Client: The target is a bacterial class I cytochrome c, with this sequence: MKRSAVWLVPWLLVGLIVGCGPTETANPPSSTPSSNKPVVVNIAAGRALFQHVCAYCHGSQGQGGVRMGAPALWGPSGVIKGSSYDNQAALAGFIQQYMPLEAVNGVNPGSLTTSQANNVAAYILQQNK

The starting minibinder is: MIEEIREMVREAKTKEQIIRTMFFILENMIALPPEGEASGEERQFRRDLPELFPQLRRMLRAQ

The two are predicted to dock like this:
């Protein structure tokens, strides 16, 4: 039985010609789209931040179970590998949105910048390679 | 899954219980399949998550 790989989004042909538009649909102005720009990361900074903050619960080796039931982030029990968050953008967004759950070493929930979250995500993904 | 999580939220009284519940929710969120492959229960969890996690954050701040 072969059913892998057939997951294709069947709805890519909404060829909906929005019709003639009024055209001046306000495109979001400034967030232009640098969709072609790769994310620049600093893994050494990500490691340092991980050890300063994340390791408090997840362990300095990402092994989990150090405090409050925090899961492993890499290794045999790691929860990131193979998940929908096993990529730079999704993992960085997750980290920035949710972590840390409580203040650790002066770093409050919700305080990580986009650059910090990207750096930590890159470090975690490197450990999962 | 969702009923177990709701019970954990109802039973969480201490800071530790609240944070453990938050980790459990996030771990389950990470384990969810892509939306096109999700079961009805998994889709219900995705719908309820926007309420549950902010509720736990409020409970944690009240500690």
């Amino acid at each position: 039985m072969k059913r892998s790989a057939v997951w294709l989004v069947p709805w890519l042909l909404v060829g909906l010609i929005v019709g003639c538009g009024p055209t001046e649909t306000a495109n979001p102005p400034s967030s232009t789209p640098s969709s072609n720009k790769p994310v620049v990361v600093n893994i050494a900074a990500g490691r340092a931040l991980f050890q300063h903050v994340c390791a408090y619960c997840h362990g300095s080796q990402g092994q989990g179970g150090v405090r409050m039931g925090a899961p492993a982030l890499w290794g045999p029990s790691g929860v990131i590998k193979g998940s929908s968050y096993d990529n730079q953008a999704a993992l960085a967004g997750f980290i920035q949105q949710y972590m840390p759950l409580e203040a650790v070493n002066g770093v409050n929930p919700g305080s990580l910048t986009t650059s910090q979250a990207n750096n930590v995500a890159a470090y975690i993904l490197q450990q999962n390679k | 899954m969702i009923e177990e999580i709701r019970e954990m939220v109802r039973e969480a009284k201490t800071k530790e219980q609240i944070i453990r519940t938050m980790f459990f929710i996030l771990e389950n969120m990470i384990a969810l399949p892509p939306e096109g492959e999700a079961s009805g229960e998994e889709r219900q969890f995705r719908r309820d998550l926007p309420e549950l996690f902010p509720q736990l954050r409020r409970m944690l701040r009240a500690q």

Consultant: However plausible they seem, the structures and binding effects that follow are computed, not measured.

Client: Does F23→N in the binder compromise recognition of the target?

Consultant: Yes, predicted recognition is compromised. F23, on the binder's second helix, spreads its ring across the target's loop residues M68, G69, A70, P71, M99 and L101. Asparagine hydrogen-bonds to the backbone of M68 and touches G69, but gives up the rest. That bond apparently cannot replace a broad nonpolar contact, so F23 stays.

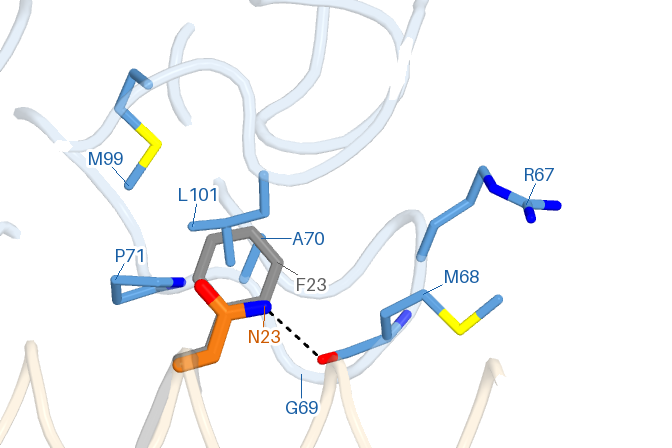
F23→N, with the old side chain in gray, the new one in orange and target residues, including M68, G69 and P71, in blue. Only one of the repeated predictions is pictured each time, with dashes for its possible hydrogen bonds; a bond that most other predictions lack is treated as absent in the text.

Client: Does R20→E make this binder a better binder?

Consultant: No, it is predicted to be a worse one. R20, about a turn earlier on the same helix, rests against the target's M68, and so does glutamate. The contacts therefore don't explain the loss, though the shorter side chain or reversed charge could contribute.

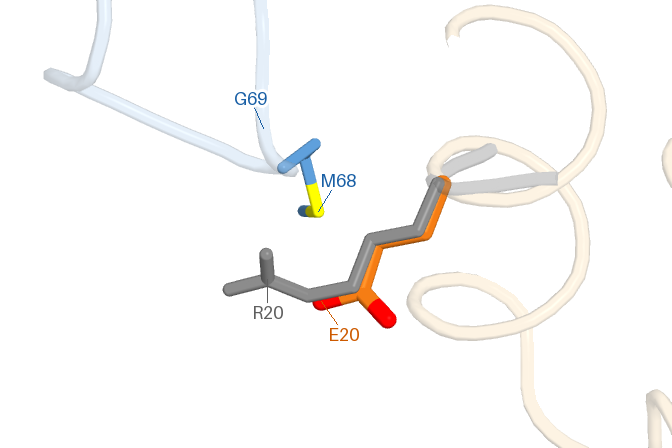
R20→E beside the target's M68 and G69.

Client: Can you tell me how binding shifts, if at all, with the M29→I variant?

Consultant: Predicted binding hardly shifts. On the second helix, M29 lies against the target's helical residues F94 and Y98. With isoleucine the binder repositions, this side chain meets the target's Y85 instead, and the binder's E27 loses the target's V79. The trade seems about even, and the starting sequence remains the best design so far.

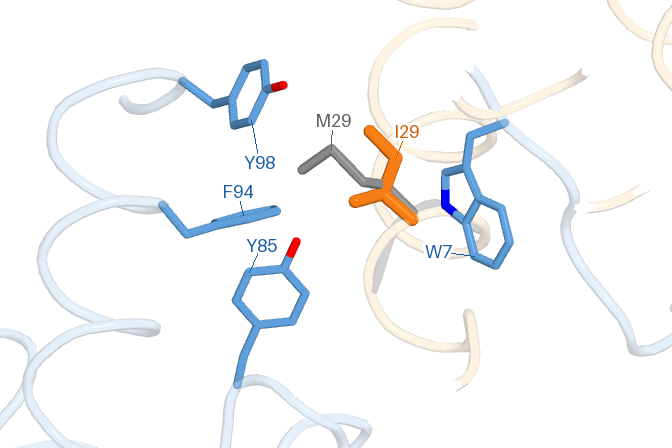
M29→I near the target's Y85, F94 and Y98, with the old binder laid onto the new pose.

Client: Does L26→S compromise recognition?

Consultant: Yes, severely, according to the prediction. From the second helix, L26 nestles against the target's aromatic pair, F94 and Y98. Serine reaches only F94, and a new contact between the binder's F23 and the target's C57 doesn't rescue it. A small polar group probably leaves this hydrophobic spot underfilled.

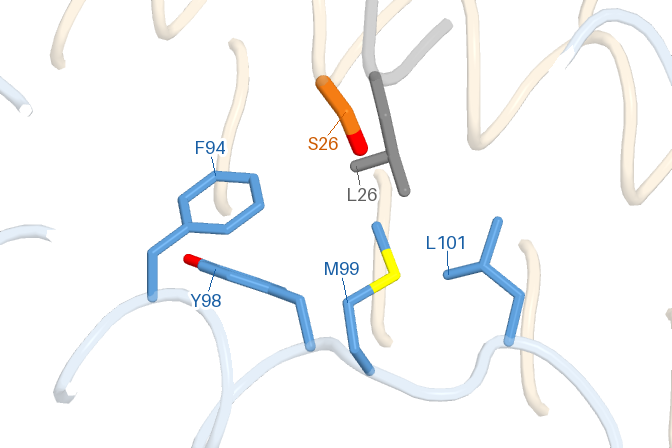
L26→S with the target's F94, Y98, M99 and L101.

Client: Does R20→F make for a better binder?

Consultant: No, the prediction is a worse one. The ring keeps arginine's contact with the target's M68 and adds G69. However, the binder's I19 and F23 both lose M68, even as F23 gains the target's C57. The ring may disturb how its neighbors fit around that methionine, so R20 stays.

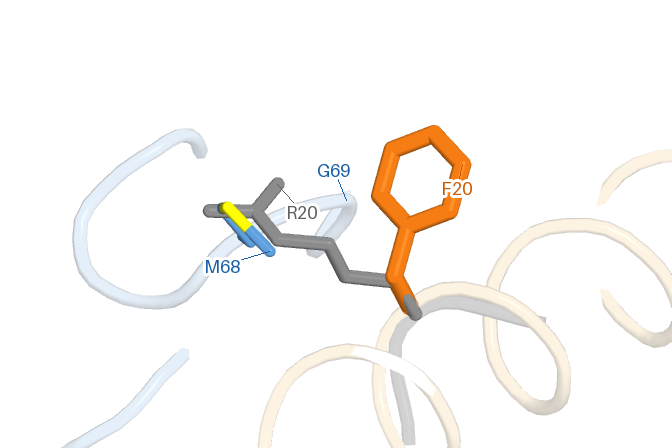
R20→F next to the target's M68 and G69.

Client: How does binding shift, if at all, with I30→V?

Consultant: It is expected to stay about level. I30, late in the second helix, sits against the target's V79, Y85 and F94, and valine reaches the same residues. The patch seems to tolerate a slightly smaller branched, nonpolar side chain. With no clear gain, I30 is kept.

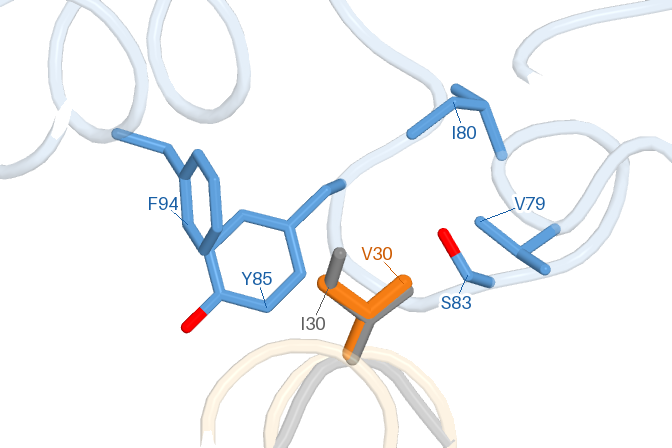
I30→V among the target's V79, Y85 and F94.

Client: Does I19→L compromise recognition of the target?

Consultant: No, predicted recognition is essentially unaffected. Both isomers reach from the second helix to the target's M68, L101 and E102, and with leucine the binder's F23 also touches the target's C57. Nonpolar bulk may matter more here than where the side chain branches. The mutation isn't carried forward.

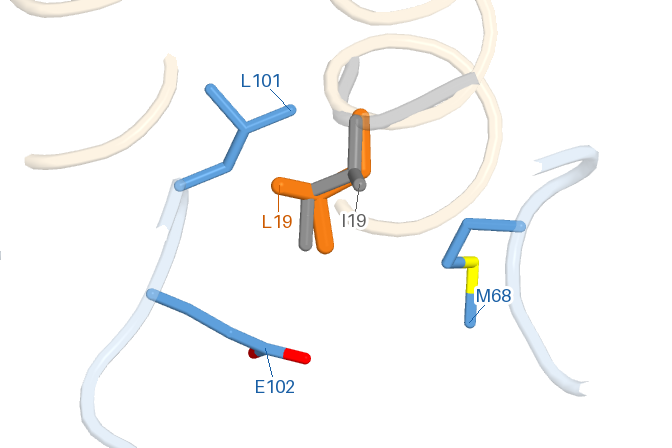
I19→L with the target's M68, L101 and E102.

Client: Does L26→P make this a better binder?

Consultant: No, a far worse one in the prediction. Proline keeps leucine's partners on the target, F94 and Y98, and adds L101, but the binder adopts a different pose. Proline lacks the backbone NH that a helix uses for hydrogen bonding, so it plausibly distorts the helix carrying most of the interface.

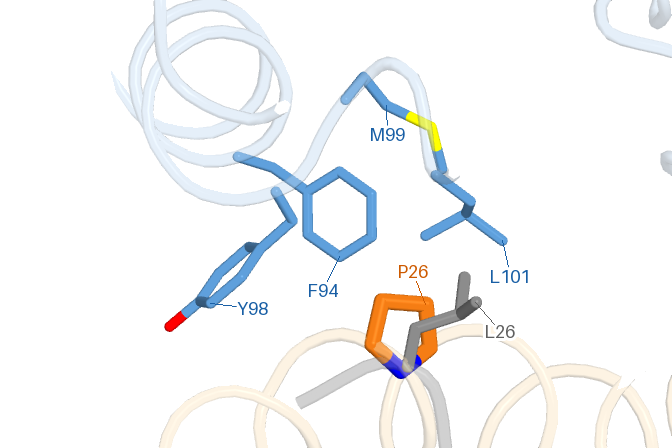
L26→P near the target's F94, Y98 and L101, with the old binder laid onto the new pose.

Client: Could you tell me whether binding shifts with the F23→V variant?

Consultant: Predicted binding shifts sharply downward. Where the ring covers both target loops, valine merely grazes M68, G69 and L101. The binder's E16 and R20 also lose the target's M68, and its E27 loses V79. Being nonpolar seems insufficient here without the ring's reach and flat shape.

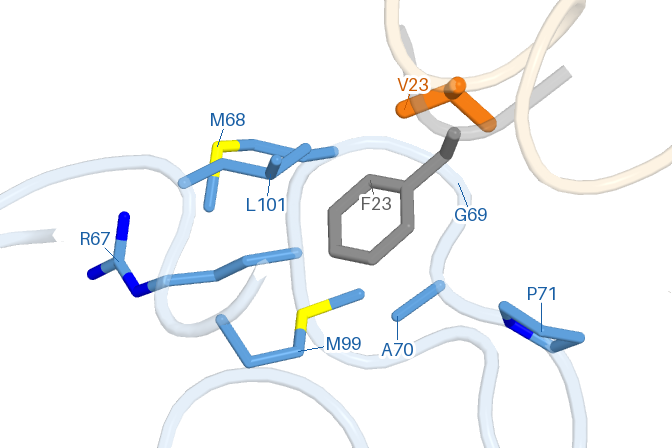
F23→V facing the target's M68, G69, P71 and L101.

Client: Does L26→F compromise recognition?

Consultant: Yes, the modelled recognition suffers. Phenylalanine retains the target's F94 and Y98 and extends to M99 and L101, but the binder's M29 loses Y98 and its I30 loses F94. The larger ring may gain its contacts at its neighbors' expense. Leucine stays, having outdone smaller and larger replacements.

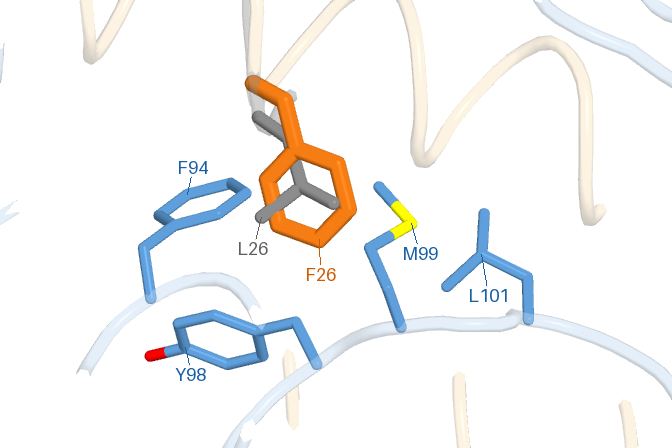
L26→F against the target's F94, Y98, M99 and L101.

Client: Does R61→E make the binder any better?

Consultant: No, it is predicted to be much worse. R61, on the third helix, has no consistent contact with the target, yet the glutamate variant cannot be placed on the target reliably. Contacts don't account for this. The charge reversal might affect the binder's fold or overall electrostatics, but that is speculation.

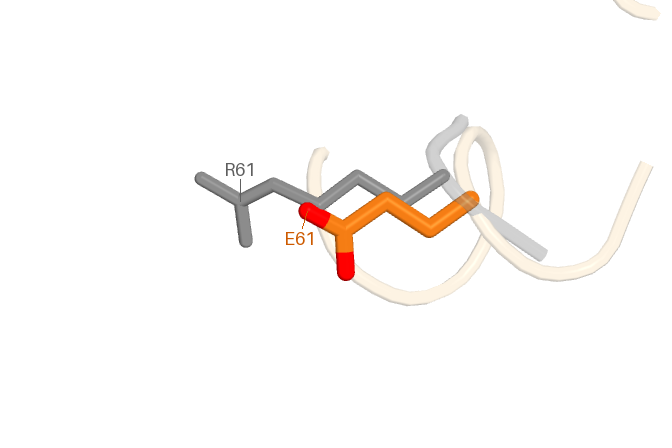
R61→E, with the variant laid onto the earlier design's pose and no target residue close enough to be drawn.

Client: How does binding shift, if it does, with F53→M?

Consultant: It shifts upward in the prediction. F53, on the third helix, contacts the target's Y98 and L101. Methionine keeps only Y98, and the binder's M29 loses the target's F94. Those losses don't explain a gain, though a flexible side chain may settle more easily beside Y98. This becomes the best design so far.

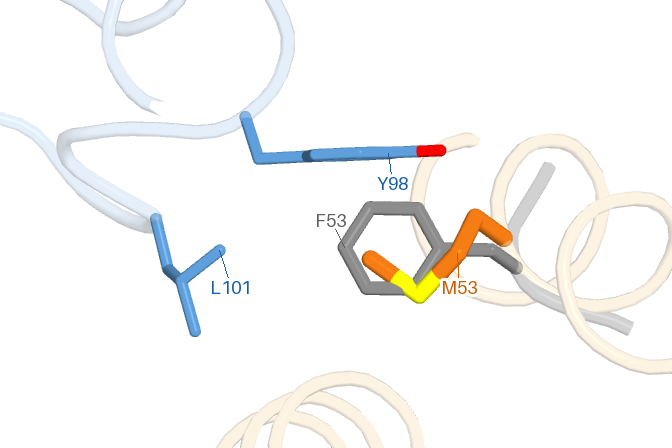
F53→M beside the target's Y98 and L101.

Client: With M53 in place, does M29→I compromise recognition?

Consultant: No, predicted recognition improves. The pose adjusts, position 29 exchanges the target's Y98 for Y85, and the binder's I19 loses the target's L101. This mutation was neutral earlier, but M29 has since lost its contact with F94, so there may be less to give up. The best design so far now carries both mutations.

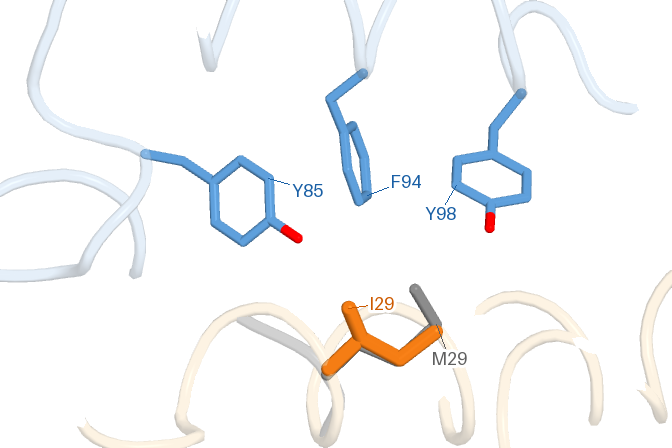
M29→I with the target's Y85, F94 and Y98.

Client: Does R20→E make this updated design a better binder?

Consultant: No, the prediction is again a worse one. Glutamate still touches the target's M68, as arginine does, although this time the binder moves somewhat. The contacts leave the cause open. Since phenylalanine also did worse, arginine's long, flexible, positively charged side chain may suit this spot, and it stays.

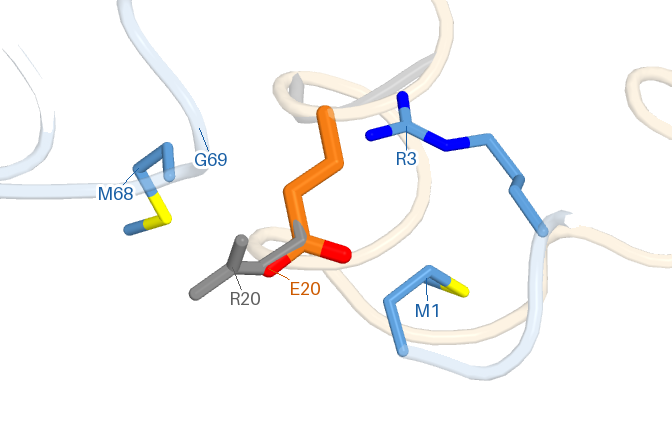
R20→E near the target's M68 and G69, with the old binder laid onto the new pose.

Client: Can you tell me how binding shifts, if at all, with the P50→E variant?

Consultant: Predicted binding shifts upward. Either residue, on the third helix, only brushes the target's Y98. But the pose changes, and the binder's R46 gains a hydrogen bond to the target's Y85. The benefit is probably indirect, with the removal of proline perhaps letting the helix settle differently. E50 joins M53 and I29 in the best design so far.

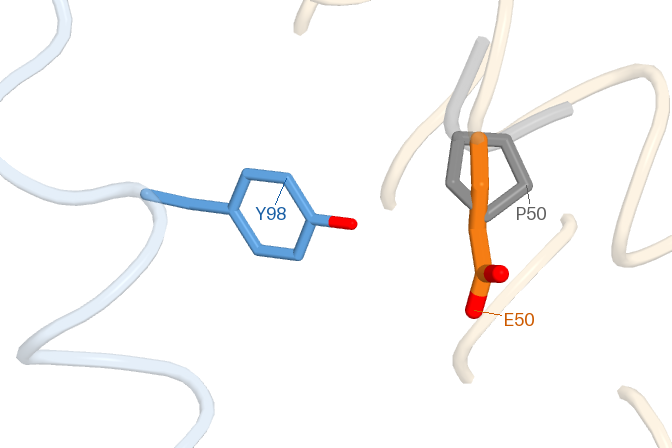
P50→E near the target's Y98, with the old binder laid onto the new pose.

Client: Does I30→Q compromise recognition of the target?

Consultant: Yes, predicted recognition is badly compromised. Glutamine keeps the contacts with the target's V79, Y85 and F94, and adds hydrogen bonds to S83 and the backbone of V79. Yet the binder shifts, and its I29 loses Y85. Given that valine was tolerated, the likely problem is burying a polar amide in a largely nonpolar patch.

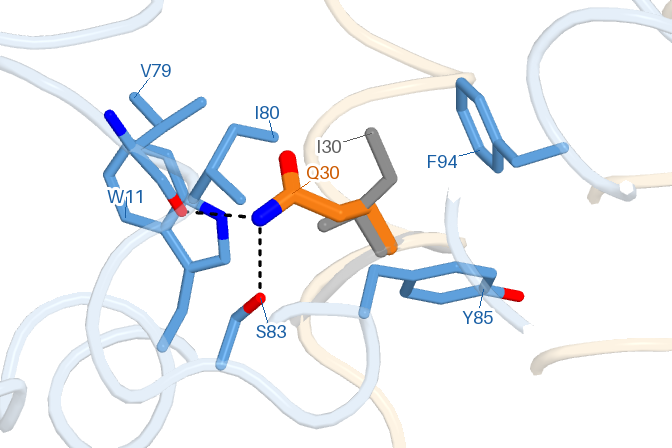
I30→Q among the target's V79, S83, Y85 and F94, with the old binder laid onto the new pose.

Client: Does L26→F make the best design so far a better binder?

Consultant: No, a worse one is predicted here too. The ring again adds the target's M99 and L101 to F94 and Y98. This time no neighbor loses a contact, so such losses cannot be the whole explanation. Leucine's size and shape may simply fit better, and it is retained.

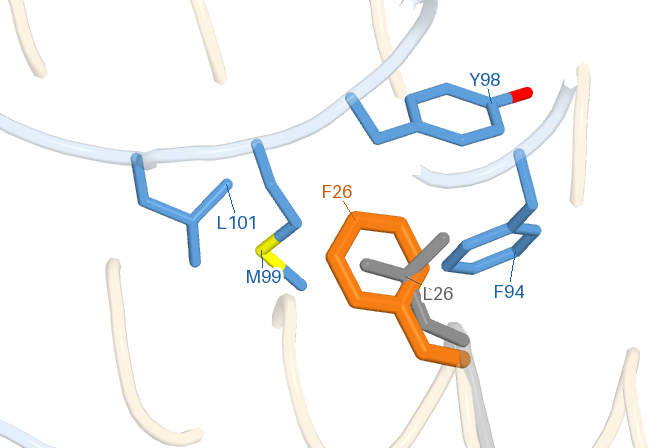
L26→F with the target's F94, Y98, M99 and L101, the old binder laid onto the new pose.

Client: Which way does binding shift, if at all, with F23→I?

Consultant: Steeply downward, by prediction. Phenylalanine bridges the target's M68 to P71 stretch and its M99 and L101, whereas isoleucine yields no dependable placement, so its contacts can't be read. Both isoleucine and valine cost heavily, while asparagine cost less, which suggests that branching next to the backbone compounds the loss of the ring.

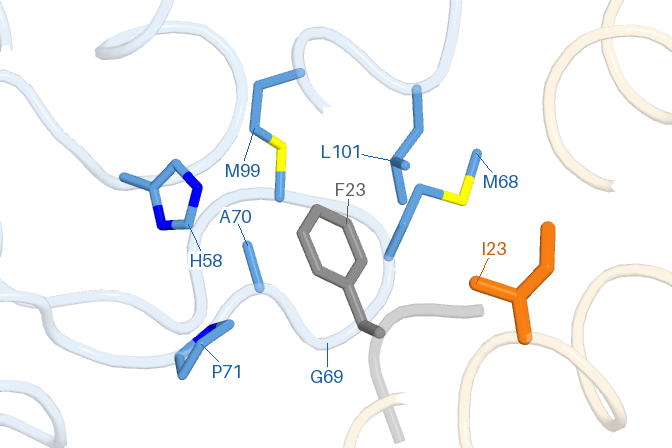
F23→I near the target's M68, P71, M99 and L101, with the variant laid onto the earlier design's pose.

Client: Does P34→K compromise recognition?

Consultant: No, recognition is expected to be about the same. P34, in the loop after the second helix, leans against the target's S84. Lysine instead forms a backbone hydrogen bond to that serine. One modest contact seems to substitute for another, and the mutation isn't kept.

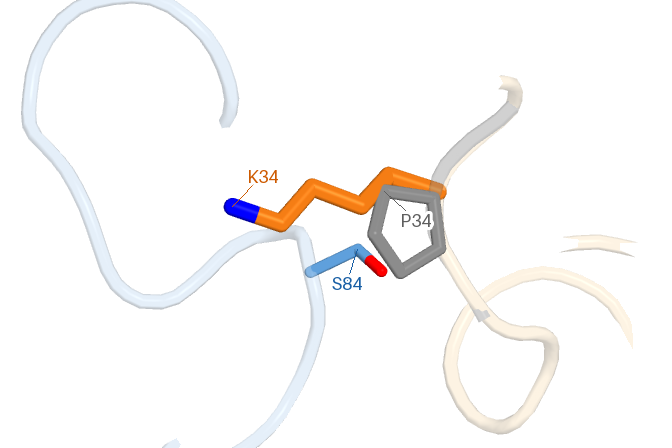
P34→K beside the target's S84.

Client: Which design is best overall?

Consultant: The one with M29→I + P50→E + F53→M. It has a confidently modelled interface and is predicted to bind far better than the starting design.

Its sequence is: MIEEIREMVREAKTKEQIIRTMFFILENIIALPPEGEASGEERQFRRDLEELMPQLRRMLRAQ

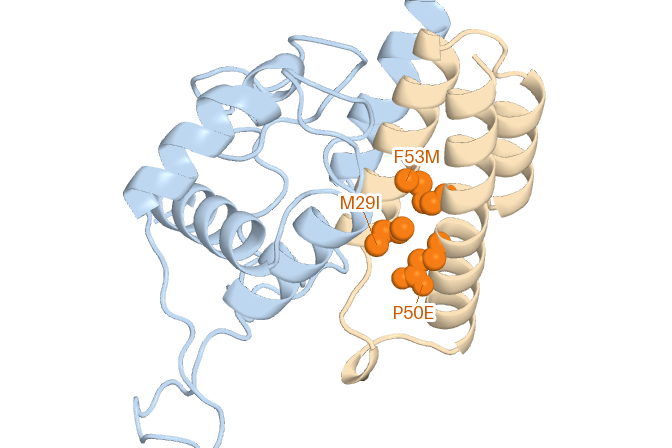
The final complex, with the target in pale blue, the binder in pale orange and the side chains that differ from the start as orange spheres.

Client: What does this target want from a binder?

Consultant: The predictions favor a largely nonpolar helical face with closely fitted side chains. Binder position 23 needs phenylalanine's broad ring across the target's M68 to P71 stretch, M99 and L101. Position 26 prefers leucine against F94 and Y98, and position 30 takes isoleucine or valine against V79, Y85 and F94. Beside the target's M68, position 19 accepts isoleucine or leucine, while position 20 does best with arginine.

Around that core, the predictions favor methionine at 53 against the target's Y98, isoleucine at 29 against Y85 once M53 is present, and glutamate over proline at 50. In the final model, the binder's R46 hydrogen-bonds to Y85 and its R57 to the backbone of Y98, though neither arginine is tested by mutation.

They argue against smaller side chains at 23, serine, proline or phenylalanine at 26, glutamine at 30, phenylalanine at 20, and glutamate at 20 or 61. On this surface, extra contacts and hydrogen bonds do not appear to repay a poorer nonpolar fit.